Designing a nanobody against an antibiotic biosynthesis monooxygenase

The target is the antibiotic biosynthesis monooxygenase of Iodobacter ciconiae: MVGPVSPPPSNSNKHRPHTMSMYIFATLESLPHTVEEVRAVLRNMAVSSRQEPGCLHYQLLQSAEQPTLLHVFEEYKDAESISAHQASPHYQNYRQIISDKLARQPSVTIMTSLLTDRSGH

The starting nanobody, numbered sequentially along the chain: QVQLQESGGGLVQAGGSLRLSCAASGRTSGRLAMAWFRQTPGKEREFVAAIGWRSGSTLYADSVKGRLTISRGNAKNTVSLQMNVLKPDDTAVYYCAALVYRHNQLTNYWGQGTQVTVSS

Predicted structure:
Amino acid sequence: MVGPVSPPPSNSNKHRPHTMSMYIFATLESLPHTVEEVRAVLRNMAVSSRQEPGCLHYQLLQSAEQPTLLHVFEEYKDAESISAHQASPHYQNYRQIISDKLARQPSVTIMTSLLTDRSGH
Amino acid sequence: QVQLQESGGGLVQAGGSLRLSCAASGRTSGRLAMAWFRQTPGKEREFVAAIGWRSGSTLYADSVKGRLTISRGNAKNTVSLQMNVLKPDDTAVYYCAALVYRHNQLTNYWGQGTQVTVSS
Repeated sequence: MVGPVSPPPSNSNKHRPHTMSMYIFATLESLPHTVEEVRAVLRNMAVSSRQEPGCLHYQLLQSAEQPTLLHVFEEYKDAESISAHQASPHYQNYRQIISDKLARQPSVTIMTSLLTDRSGH
Repeated sequence: QVQLQESGGGLVQAGGSLRLSCAASGRTSGRLAMAWFRQTPGKEREFVAAIGWRSGSTLYADSVKGRLTISRGNAKNTVSLQMNVLKPDDTAVYYCAALVYRHNQLTNYWGQGTQVTVSS
């Protein structure tokens, strides 16, 4: 008799998953005097997040017209990958560090793609 | 706004099994996923498993693949973690988490945790 059913192996092609990705666009606004500190914290966050198996893309952006306005564009394999990210120690630590350095609560928009950005290979 | 209640923890001998359950209540609309994490004293909280709420697809940490299974429970708004072939290294406080997206905010809610102790 077979023991507990093993979950299937993880995605065999980590570079090009064949699942419906979830995209996140997050906007943070620093206080006038914290912009460099917030940028540094977000750079460190990007390093850790890019190591997550479920994080497929993570880009940190700054508004060209408003230097205190920062954006993060993220792509995750699925919702459970976002859950792992949001509950991770590096995310929790980032939230604690940044909490008194923002002008307002960050906003988050979750999206799915309308177009495939990869060929059918 | 979301309350999570874990149950099912306890003491078990190595090689044994436990089934953890987590009931979510409150404003659960917008829930994207539920997950289990665990923590031992002096260590960072470790991801165990997650399930996408709409899709039912699952994700596991490598350390638990083949032994632990996350599933939606029979009762509405519940998730379970079936734990088999338990090892002393599985000893930890197990936390349920719910990821909710509402009003342009992602919020992760945590339960209070349930202790699992695996004796050899």

All structures and binding effects described here are computed rather than measured.

Trial 1. If A35S/Y101E is made, the binder is predicted to bind the target worse than the reference, meaning the best design so far, here the starting one. In CDR1, S35 gains a hydrogen bond to target S83, which the alanine only grazes. In CDR3, Y101 lies against target V108 and I110 and hydrogen-bonds to their backbone, whereas E101 keeps only the packing on I110. Binder S57 also loses its hydrogen bond to target E80. Glutamate is probably a poor substitute for a ring on this hydrophobic stretch of strand, though the two replacements are not tested separately.

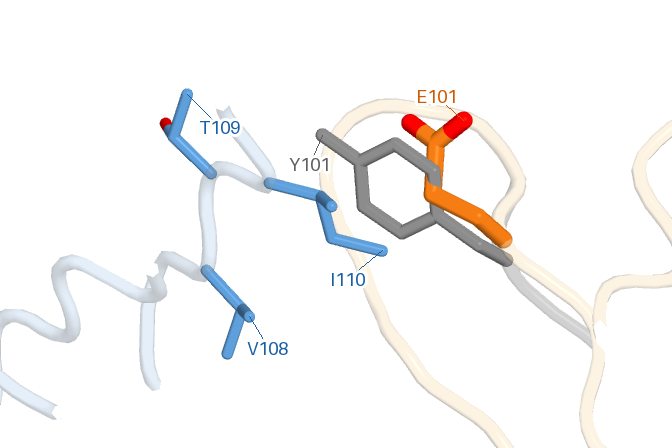
Y101E beside target V108, T109 and I110, with the old side chain in gray, the new one in orange and the target's residues in blue. The close-ups each come from a single predicted structure, whose polar contacts are dashed; some don't hold up in repeat predictions, and the text doesn't count them.

Trial 2. Introduce A50G/N104R and what you get is a predicted improvement in binding. In CDR2, G50 gives up most of the alanine's contact with target E80, while binder A33 and L59 pick up packing on target E80 and S81, respectively. In CDR3, R104 keeps the backbone-to-backbone hydrogen bond with target V108 and adds a hydrogen bond to S107, although binder Y101 loses its bond to the I110 backbone. The gain could come from arginine's reach, from closer seating on the target helix, or both. This pair is carried forward in the new reference.

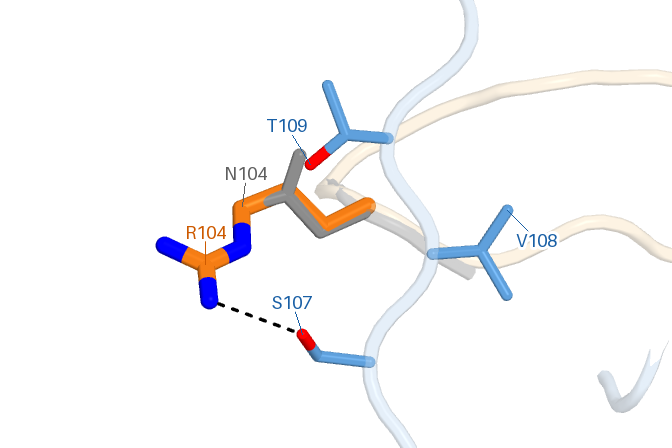
N104R beside target S107, V108 and T109.

Trial 3. The binder with A33W is expected to bind the target far less avidly than the reference. A33, in CDR1, rests against A79 and E80 at the start of the target helix. With tryptophan there, no reliable bound arrangement emerges, so there are no new contacts to read. My inference is that the site fits closely around a methyl group and cannot take an indole ring.

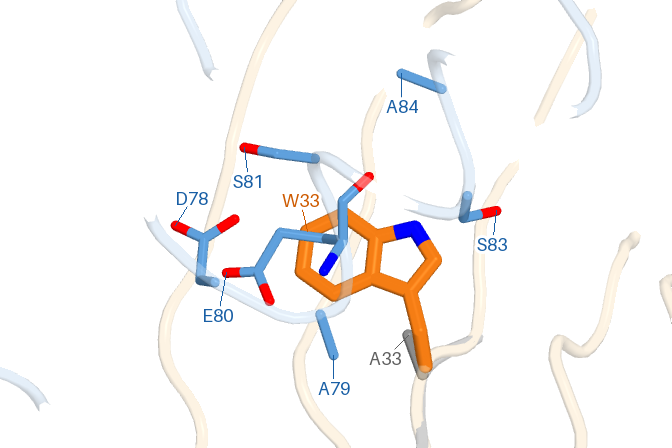
A33W laid onto the earlier design's pose, with target D78, A79, E80, S81, S83 and A84.

Trial 4. Following A33N, predicted binding to the target is sharply reduced. Alanine's packing on target A79 and E80 again gives way to a complex that cannot be modelled with confidence. Asparagine is much smaller than tryptophan, but it still outsizes alanine and brings an amide that needs hydrogen-bond partners. That suggests the site tolerates little change in size or polarity.

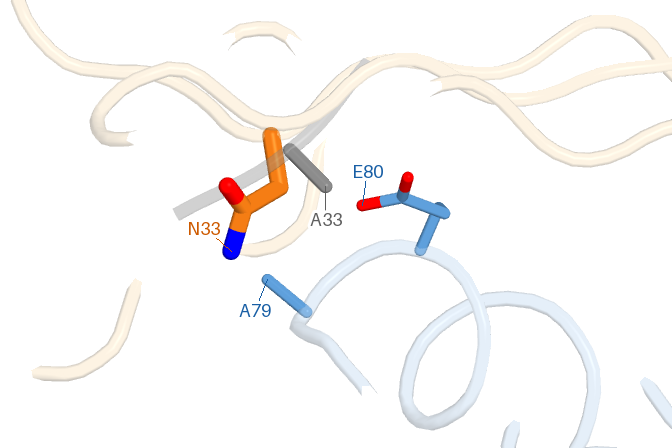
A33N laid onto the earlier design's pose, with target A79 and E80.

Trial 5. The Y101R variant's engagement with the target likely fades a great deal, according to the prediction. The reference tyrosine covers target V108 and I110 and hydrogen-bonds to the V108 backbone, while the arginine variant has no dependable placement. Together with trial 1, this suggests that a flexible, charged side chain of either sign struggles to do the ring's job.

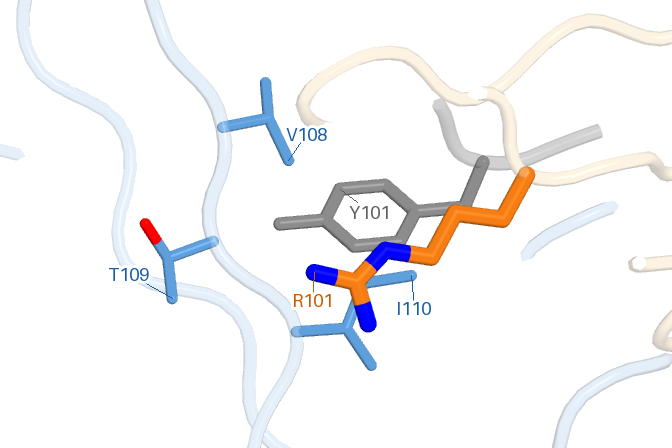
Y101R beside target V108, T109 and I110.

Trial 6. A33S/R104G: a much worse binder, as modelled. The reference has A33 against target A79 and E80, and R104 bonded to target S107 and the V108 backbone, but how the variant would sit is uncertain. Serine puts a hydroxyl at a position that already looks sensitive. Glycine removes the arginine side chain and may loosen CDR3 where it pairs with the target strand. Either could account for the loss.

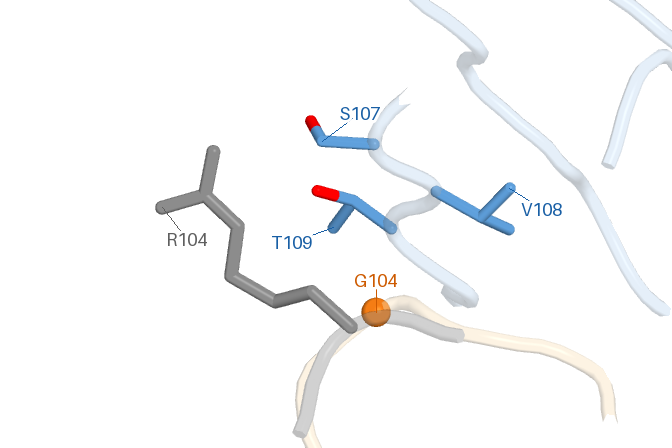
R104G laid onto the earlier design's pose, with target S107, V108 and T109.

Trial 7. If S57A is made, the binder is predicted to bind the target far worse. S57, in CDR2, hydrogen-bonds to target E80, and without its hydroxyl no convincing complex is found. E80 is also held by the backbone of binder G52 and T58. A carboxylate tucked against a loop needs hydrogen-bond donors to make up for lost water, and the serine appears to be an important one.

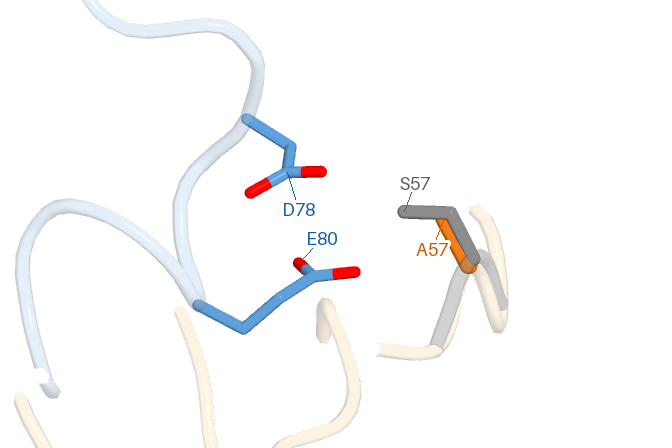
S57A laid onto the earlier design's pose, with target D78 and E80.

Trial 8. Introduce L59R and you get an improvement in computed binding. The CDR2 leucine simply packs against target E80 and S81. Arginine keeps the E80 contact, hydrogen-bonds to S81 and forms a salt bridge with D78 in the loop just before the helix. It also lies against target K77, and the nearby like charge is apparently an affordable cost. Elsewhere, binder F37 gains packing on target A84, and binder N108 gains hydrogen bonding to S83. A long, positive side chain seems well matched to this polar, partly acidic patch, and L59R joins the reference.

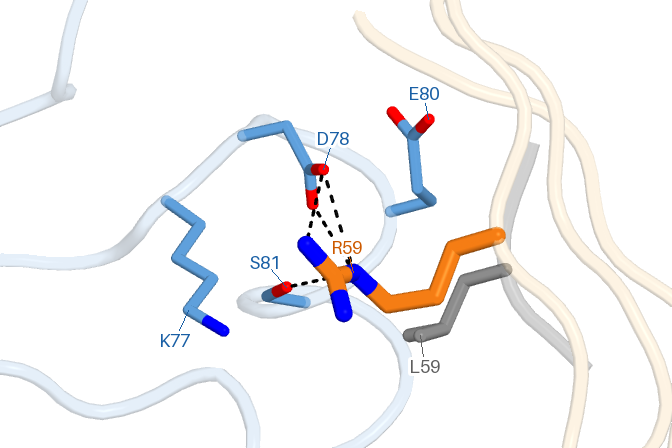
L59R beside target K77, D78, E80 and S81.

Trial 9. The binder with R59Y/R104H should, by prediction, bind the target much less avidly than the reference. Y59 still packs on target E80 but loses the D78 salt bridge, the S81 hydrogen bond and the K77 contact. H104 preserves the backbone pairing with target V108 but lacks the hydrogen bond that R104 makes in this reference, now to T109. Losing the interactions that arrived in trial 8 is a plausible cause, though position 104 may share the responsibility.

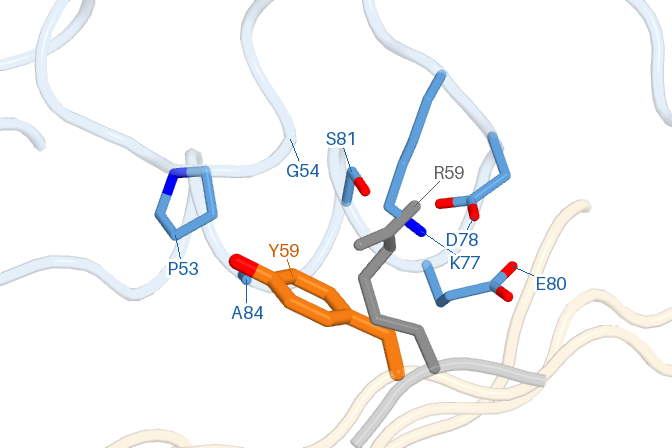
R59Y with nearby target residues, including K77, D78, E80 and S81.

Trial 10. Following L99F, modelled binding drops steeply. L99, in CDR3, sits against I82 and S83 on the target helix, and the phenylalanine variant cannot be placed on the target with any assurance. Both side chains are hydrophobic, so I suspect shape: a rigid, wider ring may not fit where the branched leucine does.

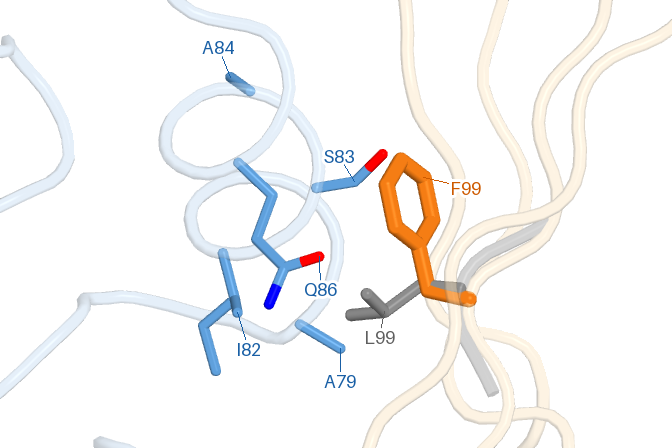
L99F laid onto the earlier design's pose, with target A79, I82, S83, A84 and Q86.

Trial 11. The L32E/I51R variant's predicted engagement with the target intensifies. In CDR1, L32 only brushes target M22, A79 and I110, while E32 packs against I110. In CDR2, position 51 is at the very edge of contact with target E80 both before and after. No new salt bridge or hydrogen bond appears, so the contacts do little to explain the gain, and neither replacement can be credited alone. Both enter the reference.

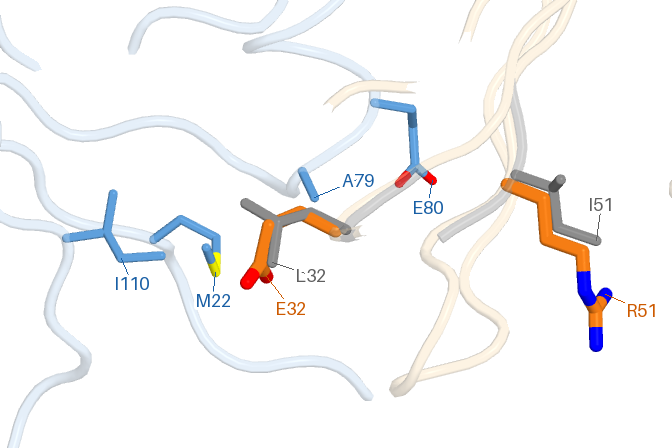
L32E/I51R with target M22, A79, E80 and I110.

Trial 12. A33G: a far worse binder in the prediction. Without the methyl group, position 33 loses target E80 and hardly reaches A79. The interface rearranges, with binder E32, F37 and F47 gaining packing on target M22, S83 and E80, respectively. Meanwhile, binder S57 and T58 lose their hydrogen bonds to E80, and L99 loses its packing on S83. Since smaller and larger residues both fare badly, alanine probably acts as a spacer that keeps CDR2 aligned with E80.

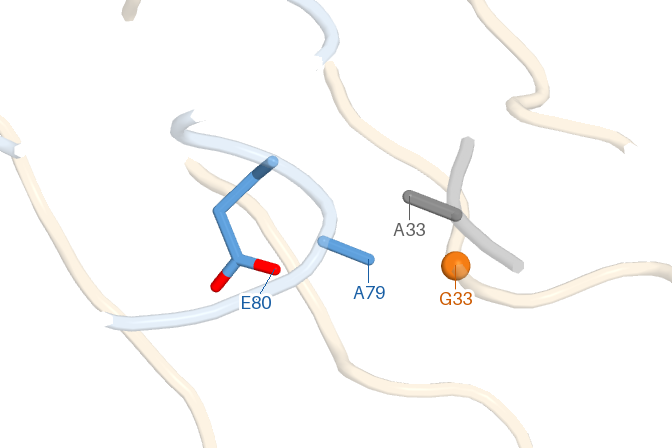
A33G beside target A79 and E80.

Trial 13. If G50H/T58R is made, the binder is expected to bind the target much worse. In the reference, G50 lies just beside target E80, and T58 bonds to that residue through its backbone. The variant yields no trustworthy complex. Adding positive or polar groups near a glutamate can look attractive, but the extra bulk may crowd the CDR2 residues that hold it. The effects of the two replacements cannot be separated.

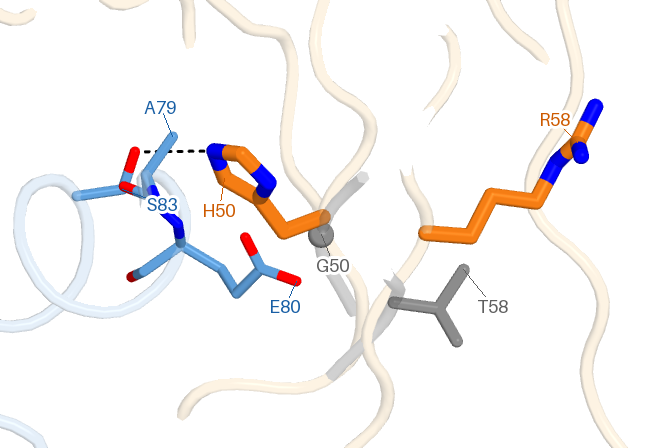
G50H/T58R with target A79, E80 and S83.

Trial 14. Introduce T58S and there is essentially no shift in predicted binding. S58 makes the same backbone hydrogen bond to target E80 as the threonine. Because the contact uses the main chain, trimming a methyl group presumably matters little. The reference keeps T58.

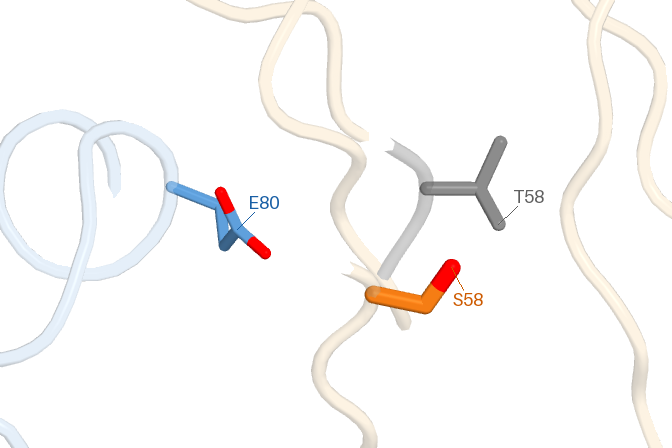
T58S beside target E80.

Trial 15. The binder with R59H/R104Y is predicted to bind the target less avidly than the reference. H59 retains only the packing on target E80, giving up the interactions with K77, D78 and S81. Y104 keeps the backbone pairing with target V108 and adds packing against it. Histidine is shorter than arginine and mostly neutral, so the missing salt bridge is a likely contributor, as in trial 9. The decline is milder here, perhaps because Y104 compensates, but neither replacement is tested alone.

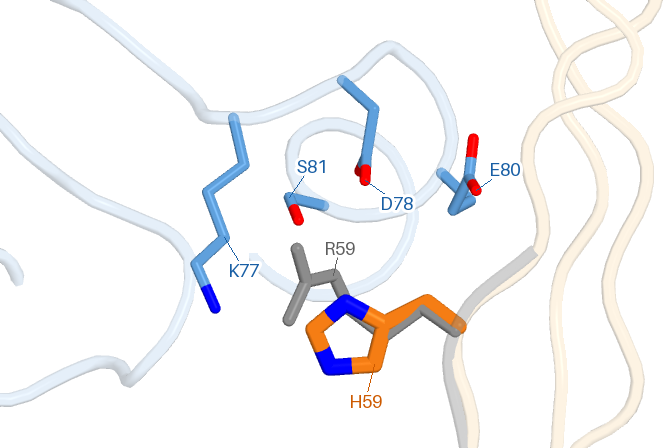
R59H beside target K77, D78, E80 and S81.

Trial 16. Following E32F, computed binding to the target is greatly reduced. E32 packs against target I110, whereas the phenylalanine variant settles into no credible binding mode. A hydrophobic neighbor evidently does not guarantee a home for an aromatic ring. The flexible leucine and glutamate are both accommodated here, so rigid bulk may be the problem.

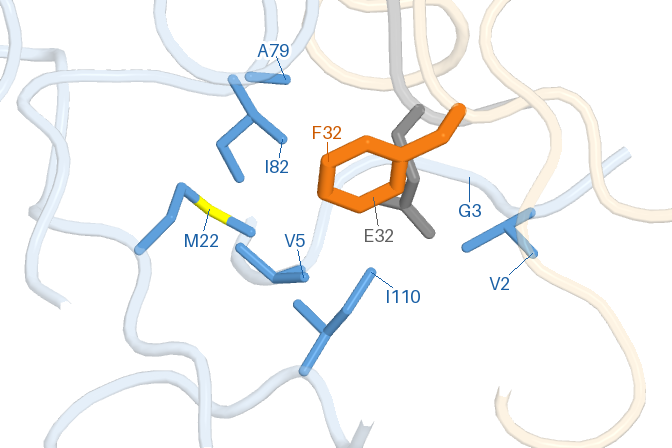
E32F with nearby target residues, including M22, A79, I82 and I110.

The best design overall is the reference from trial 11, carrying L32E/A50G/I51R/L59R/N104R. It has a confidently modelled interface and is predicted to bind far better than the start.

Its sequence is: QVQLQESGGGLVQAGGSLRLSCAASGRTSGREAMAWFRQTPGKEREFVAGRGWRSGSTRYADSVKGRLTISRGNAKNTVSLQMNVLKPDDTAVYYCAALVYRHRQLTNYWGQGTQVTVSS

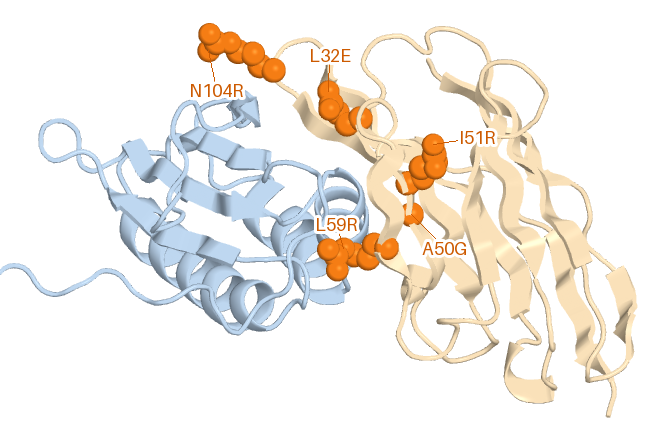
The whole final complex, with the target in pale blue, the binder in pale orange and the side chains that differ from the start as orange spheres.

So what does this target want? The predictions favor a binder that fits closely along the helix from A79 to A87 and pairs with the strand around V108. Target E80 is central, with hydrogen bonds from the binder's S57 hydroxyl and the backbone of G52 and T58. Serine serves as well as threonine at binder position 58. Next to this, the predictions favor exactly alanine at 33, and arginine at 59 to reach target D78 and S81. Further along the helix, leucine suits binder position 99, N108 supplies hydrogen bonds, and framework residues F37, F47 and W110 cover target A84 and A87.

On the strand, the predictions favor tyrosine at binder position 101 over target V108 and I110, with the backbone of 104 paired to V108. E32, G50, R51 and R104 belong to the best design, but they arrive in pairs, so their individual value is uncertain. The predictions argue against changing A33, removing the S57 hydroxyl, or putting a charge at 101 or phenylalanine at 32 or 99. On the weaker evidence of paired replacements, they also discourage trading R59 for a ring or adding bulk at 50 and 58 together.